# Side-chain choices in a minibinder for Streptomyces profilin

## The starting design

The starting design is a helical minibinder of 90 residues that rests its first two helices, and the loop between them, against profilin from Streptomyces. Every structure and effect described here is computed, and none comes from a measurement.

Target sequence: MRERWQKFMGQGDDFGDQYQRPGGQWSTKPGDEWQQYMDYYLMGSGAFSSGVILDFEGRTLATSYDIQVTEKEGYLLGALVDEPENLGTRSVRIGGNEYANLGHEVRTLYGSNGFNGFLAAKSRTALVACLYVEGQPRSDASNVLEKFVDFLVKKGL

Starting binder sequence: MSEEMREIVREFFREGMAYYRSLHAKPGDDEDFPVSQAGLVKRYALRGFKEAGLYDELMDQLGVDNTDELFDKFSDATEDIYEEVVEEFQ

Predicted structure:
Amino acid sequence: MRERWQKFMGQGDDFGDQYQRPGGQWSTKPGDEWQQYMDYYLMGSGAFSSGVILDFEGRTLATSYDIQVTEKEGYLLGALVDEPENLGTRSVRIGGNEYANLGHEVRTLYGSNGFNGFLAAKSRTALVACLYVEGQPRSDASNVLEKFVDFLVKKGL
Amino acid sequence: MSEEMREIVREFFREGMAYYRSLHAKPGDDEDFPVSQAGLVKRYALRGFKEAGLYDELMDQLGVDNTDELFDKFSDATEDIYEEVVEEFQ
């Protein structure tokens, strides 16, 4: 199988940089345990279109394929999760998407943008943020996120 | 979708299957999570396309203008390849 990839990559000169480093490298390394938890338990549920796990400084520990959350976005999101009394008419930006109608249930911050929404919650060491779209019920998304955060907490994370 | 692209998808699905099976085989670690093999493998492949710098080409061949519809279009277009790869792992 590697030989097929190498042969295909050898033809990459005809396609430029498009075929650099095809899959298999980002998910098997020992330091990728956050990515494995996200891939298997969070995204594997089918409850979300996108997800990200951040440290409390807003730096990315794991991400799905279609979202890029800046450190500024992550830090501000984390602050909103901590301070539910100040939601008011505020909005929040996550991966370039703007969400309003912010609310808070137990430990979970949520918001919406039309038929799309987000949920975010903290474990002991990380901020987990998930996006759902029309056709993915918020109640299912909330149940999966809460279960995932509980899983992380049980592991001391 | 070109035959070249279909072969890339096939290799990503094979790697994704190996990844899924390594995680699924872990004894006693997981809660009862509703984990979809197909969902995980296909998302693994899409991340592979992004890391390889092939995202724009994939979206063009699928007729997708943005990432909101990418997963569903990709899944529909590659279902036959996914089924073949799953049979390889039986």

On the binder's first helix, I8, E11 and F12 gather around target W5, Y19 hydrogen-bonds to target D39, and Y20, L23 and H24 meet target Y40. The loop sets F33 among target Y41, K147, F148 and F151, while S36 makes a backbone hydrogen bond with target G44. The second helix lies across target W26, Y40, M43 and Y65.

Each design below is made from, and compared with, the best one so far, called the incumbent. All changes are to binder residues.

## The second helix

R47→Y replaces an arginine that lies against target W26 and Y65. Predicted affinity decreases sharply, and the binder can no longer be placed reliably. A rigid, neutral ring may be a poor substitute for a flexible, positive side chain here.

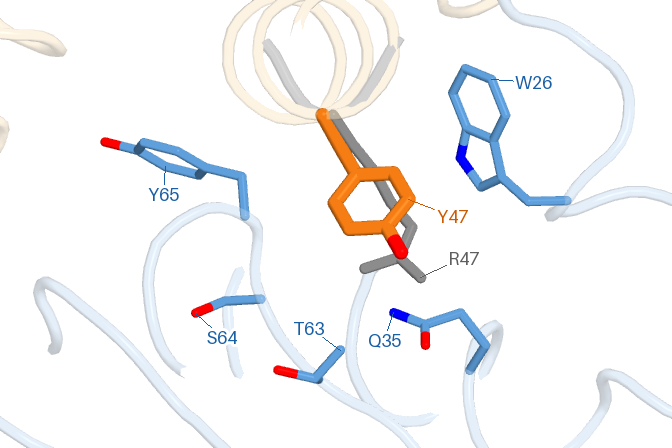
R47→Y laid onto the incumbent's pose, with the old side chain gray, the new one orange and target residues, including W26 and Y65, blue. The close-ups each come from a single predicted structure, whose polar contacts are dashed; the discussion ignores those that don't recur across predictions.

G48→M adds a side chain where glycine only grazes target W26. The change is predicted to strengthen binding, and this design becomes the incumbent. The contacts do not explain the gain: the methionine finds no stable partner, and binder R43 and E51 lose their links to target S49 and W26, respectively. Replacing glycine may instead steady the helix.

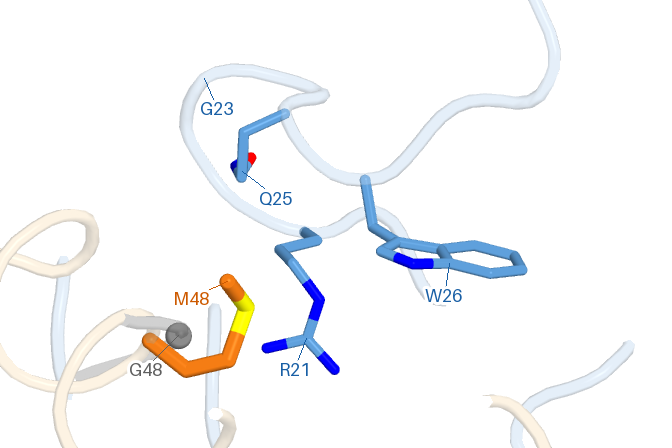
G48→M with target R21, G23, Q25 and W26.

L40→W + A52→W alters a leucine resting on target Y40 and an alanine just within reach of target R4. The calculation strongly disfavors the pair and gives no dependable bound structure. Crowding by the large indole rings is plausible, though either change could be responsible.

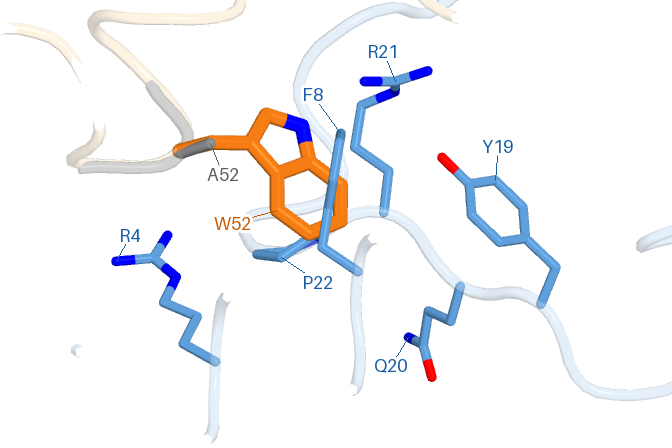
A52→W laid onto the incumbent's pose, near target R4, F8 and R21.

R43→Y exchanges an arginine that touches target M43 and Y65 and hydrogen-bonds to the backbone of target F48. Predicted binding is about the same, so the incumbent stays. The tyrosine hydrogen-bonds to target D39 and lies against target M43, S64 and Y65, while binder L40 and L54 gain contact with target D39 and R4. One set of interactions seems to have been traded for another of similar worth.

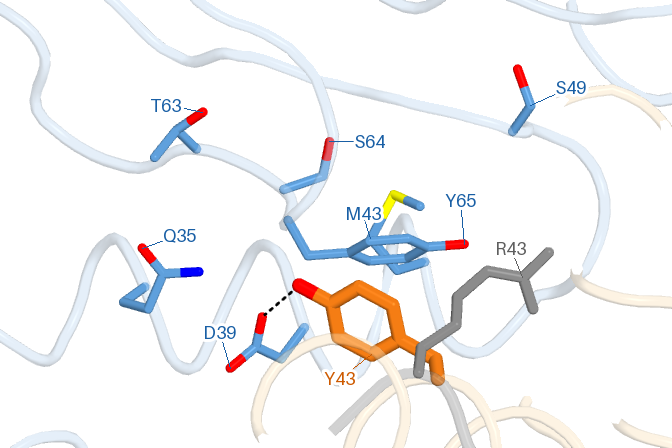
R43→Y among target D39, M43, S64 and Y65.

## The first helix and an outlying loop

Y19→T shortens the binder tyrosine that lies along target Q36 and D39 and hydrogen-bonds to the latter. Predicted binding is much weaker, with no trustworthy placement. Threonine keeps a hydroxyl, but probably cannot carry it as far as the aspartate or cover the surface that the ring does.

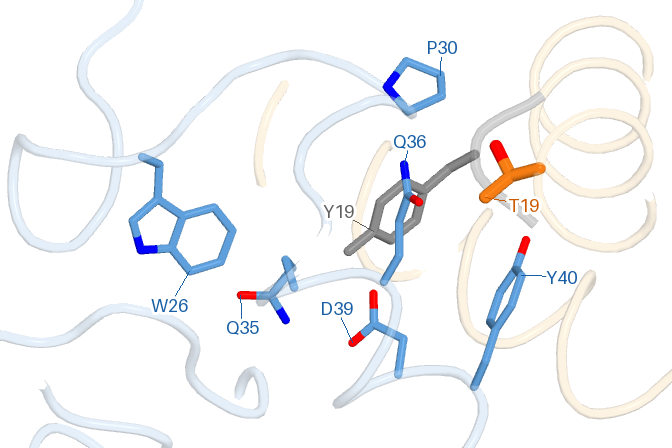
Y19→T with target residues including Q36, D39 and Y40.

F12→Y + Y44→E changes a phenylalanine that sits against target F8 in the incumbent and a tyrosine that now has no consistent target partner. Together they are predicted to diminish binding greatly, and the bound arrangement is uncertain. A hydroxyl in a nonpolar site could be costly, as could a new negative charge near target D39; this design cannot separate the two.

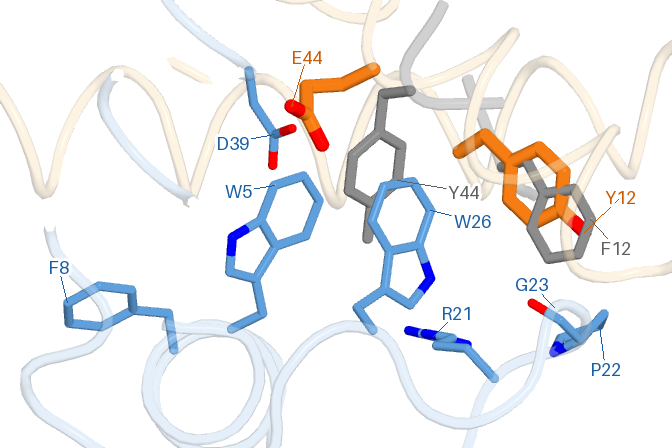
F12→Y + Y44→E with target residues including W5, F8, W26 and D39.

F12→N alone puts a small amide in place of the ring that meets target F8. Predicted affinity decreases. The asparagine holds no lasting contact, and the binder shifts, bringing its P34 against target S45. The likely cost is the loss of nonpolar contact with the target's aromatic patch.

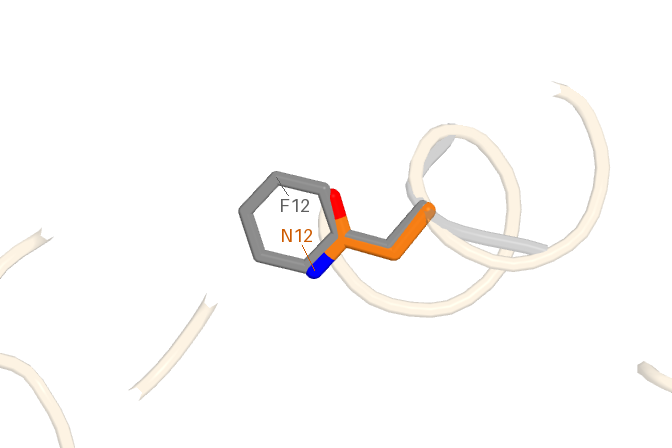
F12→N with the old binder laid onto the new pose and no target residue close enough to draw.

N66→D adds a negative charge at a loop position with no regular target contact. The calculation is essentially indifferent, and the change is not kept. The aspartate finds no partner either, which probably explains why the charge matters so little.

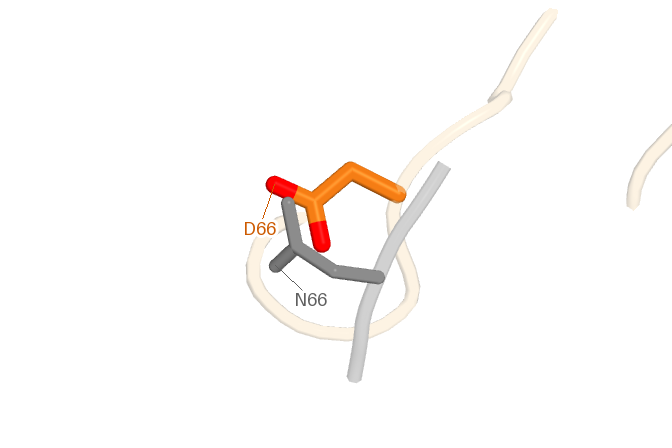
N66→D, with no target residue near enough to be shown.

F12→V + L23→I changes the partner of target F8 along with a leucine that touches target Q36 and Y40. The pair is predicted to weaken binding severely, leaving no credible model of the complex. Both new residues branch close to the backbone, which suits helices less well. Losing the F12 ring may also contribute, as F12→N suggests.

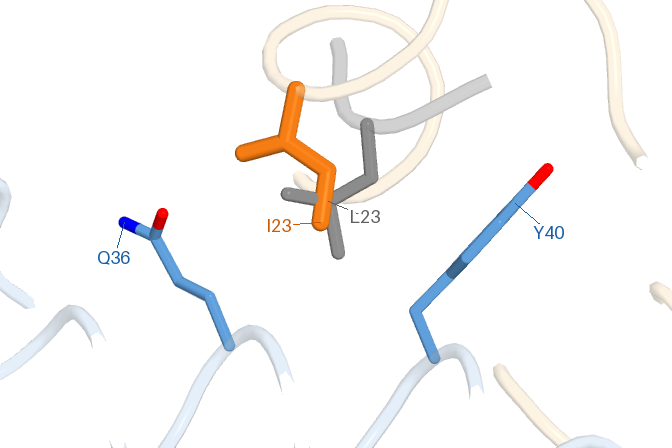
L23→I laid onto the incumbent's pose beside target Q36 and Y40.

## Around target Y40 and Y41

E4→L + F33→L replaces a glutamate with no settled target contact and the loop phenylalanine nestled among target Y41, K147, F148 and F151. Predicted affinity decreases steeply, and no reliable pose emerges. Leucine may fill that largely aromatic pocket less well than a flat ring, although the effect of E4→L is not separated out.

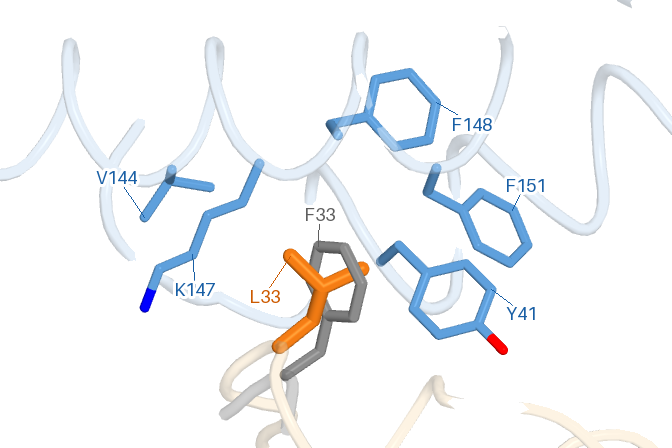
F33→L among target Y41, V144, K147, F148 and F151.

V35→F enlarges a loop valine that leans on target Y40. This design is heavily disfavored by the calculation, which cannot settle on a placement. The space beside target Y40 and G44 may be too tight for a ring, and crowding could disturb the neighboring backbone hydrogen bond made by binder S36.

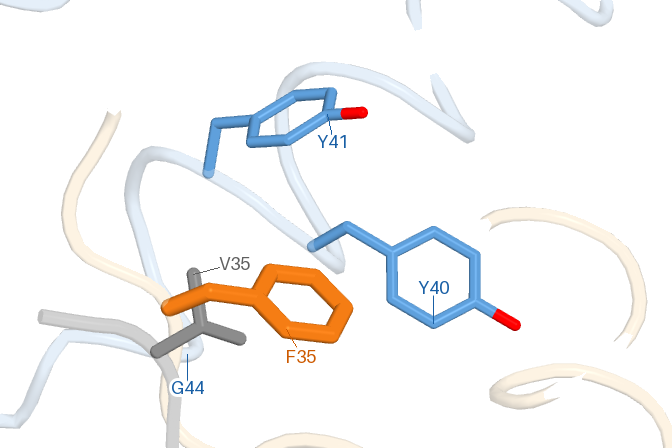
V35→F beside target Y40, Y41 and G44.

P27→F replaces a proline at the end of the first helix that has no sustained contact with the target. Predicted binding is stronger, making this the new incumbent. The ring meets target Q36, Y37, Y40 and Y41, and the pose shifts. Binder K26 gains a salt bridge to target E33 and binder G28 a backbone hydrogen bond to target Y40, while binder H24 and D32 lose hydrogen bonds. Covering more of the tyrosine cluster probably outweighs those losses.

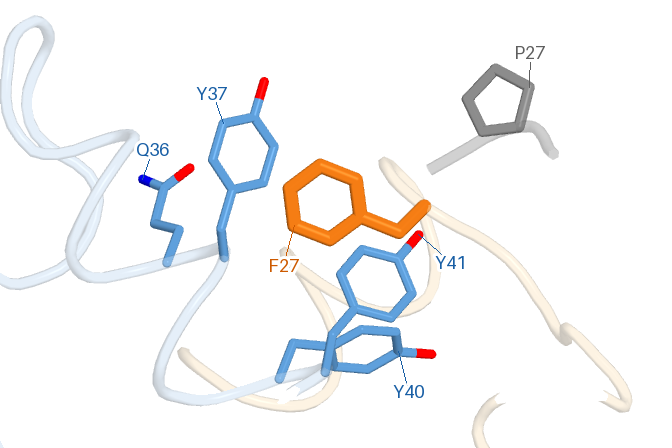
P27→F with target Q36, Y37, Y40 and Y41, the old binder laid onto the new pose.

## From target E33 and D39 across to Y65

K26→R + L46→W changes the lysine that pairs with target E33 and hydrogen-bonds to target Q36, plus a leucine against target Y65. The combination is predicted to diminish binding markedly. The arginine preserves both polar links, but the tryptophan makes no stable contact, and binder Y55 also loses touch with target Y65. That pattern points toward disruption around target Y65, though neither change is tested alone.

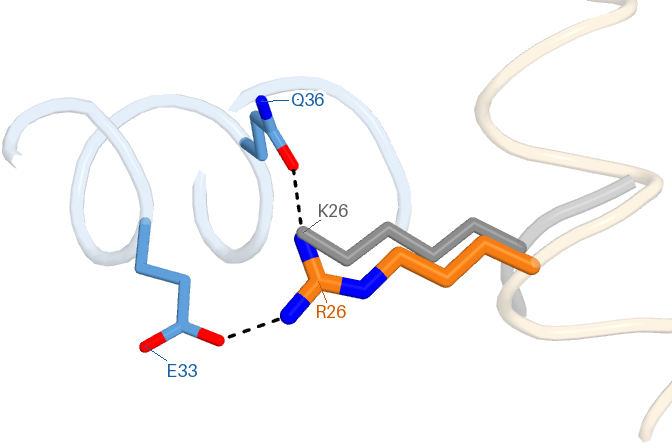
K26→R beside target E33 and Q36.

P34→E + L40→V alters a proline that skims target G44 and S45 and the leucine on target Y40. Predicted affinity increases, and both changes pass into the incumbent. Each new side chain touches the target only lightly. Binder H24 regains its hydrogen bond to target Y40, while binder D32 and Y44 lose contacts with target K147 and G23. These exchanges offer no clear explanation, and neither change can be credited alone.

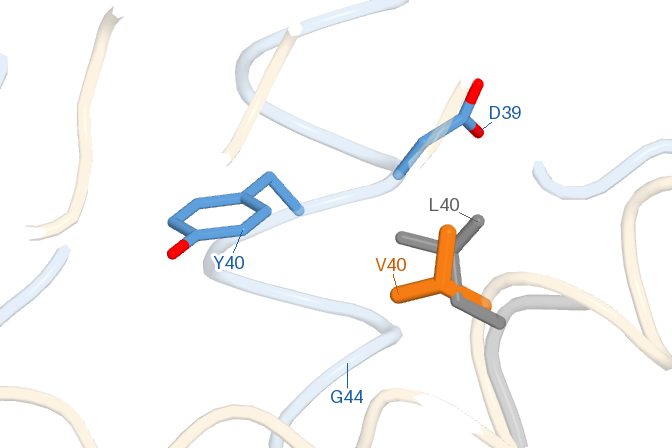
L40→V with target D39, Y40 and G44.

V40→N + R47→N replaces that valine, which brushes target D39, Y40 and G44, and the arginine against target Y65. Predicted binding is far weaker. Binder N40 makes only glancing contact and N47 still reaches target Y65, but binder R43 loses its hydrogen bond to target S49 and binder Y44 leaves target W26. Asparagine is a poor helix former, so two of them may unsettle the second helix.

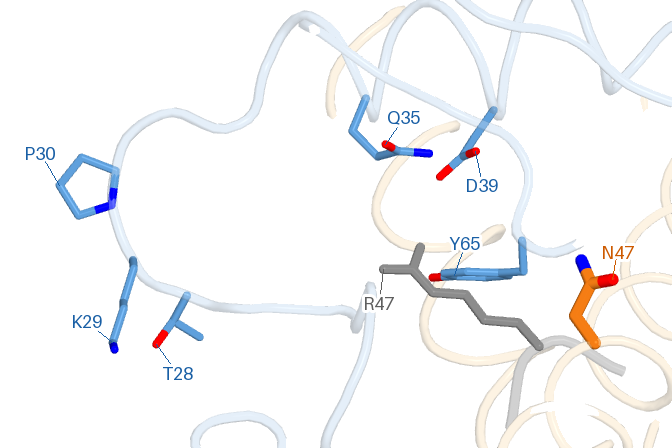
R47→N with target residues including Q35, D39 and Y65.

R43→F + Y55→L changes an arginine that rests on target M43 and hydrogen-bonds to the target backbone at F48 and S49, along with a tyrosine against target Y65. The pair is predicted to boost binding and is carried forward. Binder F43 gives up those hydrogen bonds and spans target M43 and Y65, while binder L55 keeps the Y65 contact. Elsewhere, binder E15 gains a hydrogen bond to target Y19, and binder H24, Y44 and R47 shed contacts. A better nonpolar fit around target Y65 is plausible, but R43→Y made little difference, so a ring at that position is not necessarily enough.

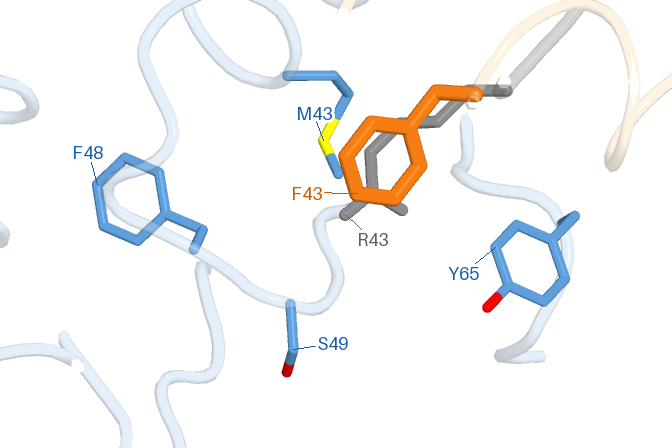
R43→F among target M43, F48, S49 and Y65.

## The rim of the interface

E11→A + E51→K replaces two glutamates, the first against target W5 and the second at the fringe of target F8 and R21. Predicted affinity is little changed, and the incumbent stands. Alanine still touches target W5 and lysine settles against target F8, while binder E15 loses some contact with target Y19. Neither negative charge appears essential, although opposing effects could cancel.

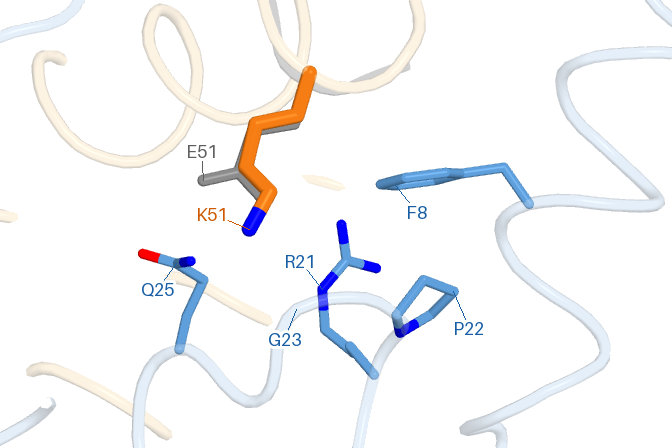
E51→K with target residues including F8, R21 and P22.

E34→F puts a ring in place of a glutamate in light contact with target G44 and S45. Predicted binding holds roughly level, so the glutamate stays. The phenylalanine makes the same faint contact, while binder E15 parts from target Y19 and binder V35 from target G44. This spot seems to offer a ring little surface to bury.

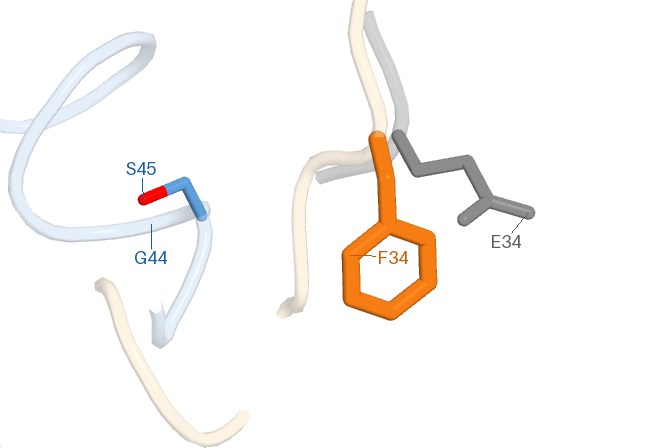
E34→F beside target G44 and S45.

## The whole interface

The best design overall carries G48→M + P27→F + P34→E + L40→V + R43→F + Y55→L. Its predicted binding is far stronger than that of the starting design, and its interface is modelled with confidence.

Final binder sequence: MSEEMREIVREFFREGMAYYRSLHAKFGDDEDFEVSQAGVVKFYALRMFKEAGLLDELMDQLGVDNTDELFDKFSDATEDIYEEVVEEFQ

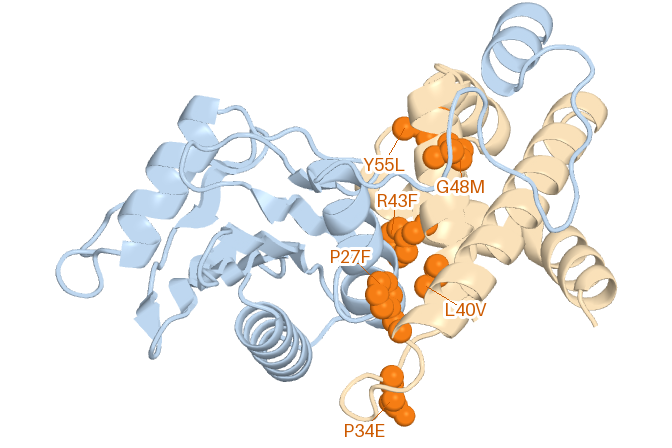
The final complex, with the target pale blue, the binder pale orange and side chains that differ from the start shown as orange spheres.

The predictions favor a binder that answers this target's aromatic patches with rings of its own. Single changes support phenylalanine at binder position 12, against target W5 and F8, and at 27, against target Y37, Y40 and Y41. They also support tyrosine at 19, where the hydroxyl reaches target D39. Binder F33, in the pocket by target F148 and F151, looks worth preserving too, though that evidence comes from a paired change.

Around target M43 and Y65, the favored arrangement is a nonpolar group of binder F43, L46 and L55, again judged from paired changes. Arginine is favored at binder position 47, where it forms a salt bridge with target D39 in the final model. Methionine is preferred to glycine at 48 and ends up against target R21. Near target Y40 and G44, the best design uses compact valines at 35 and 40 and retains the backbone hydrogen bond from binder S36.

The calculations argue against shrinking the aromatic anchors, or placing phenylalanine at binder position 35 or tyrosine at 47. They also disfavor the combinations that put tryptophan or asparagine into the second helix. The changes tried at binder positions 11, 51 and 66, and a ring at 34, offer no predicted gain.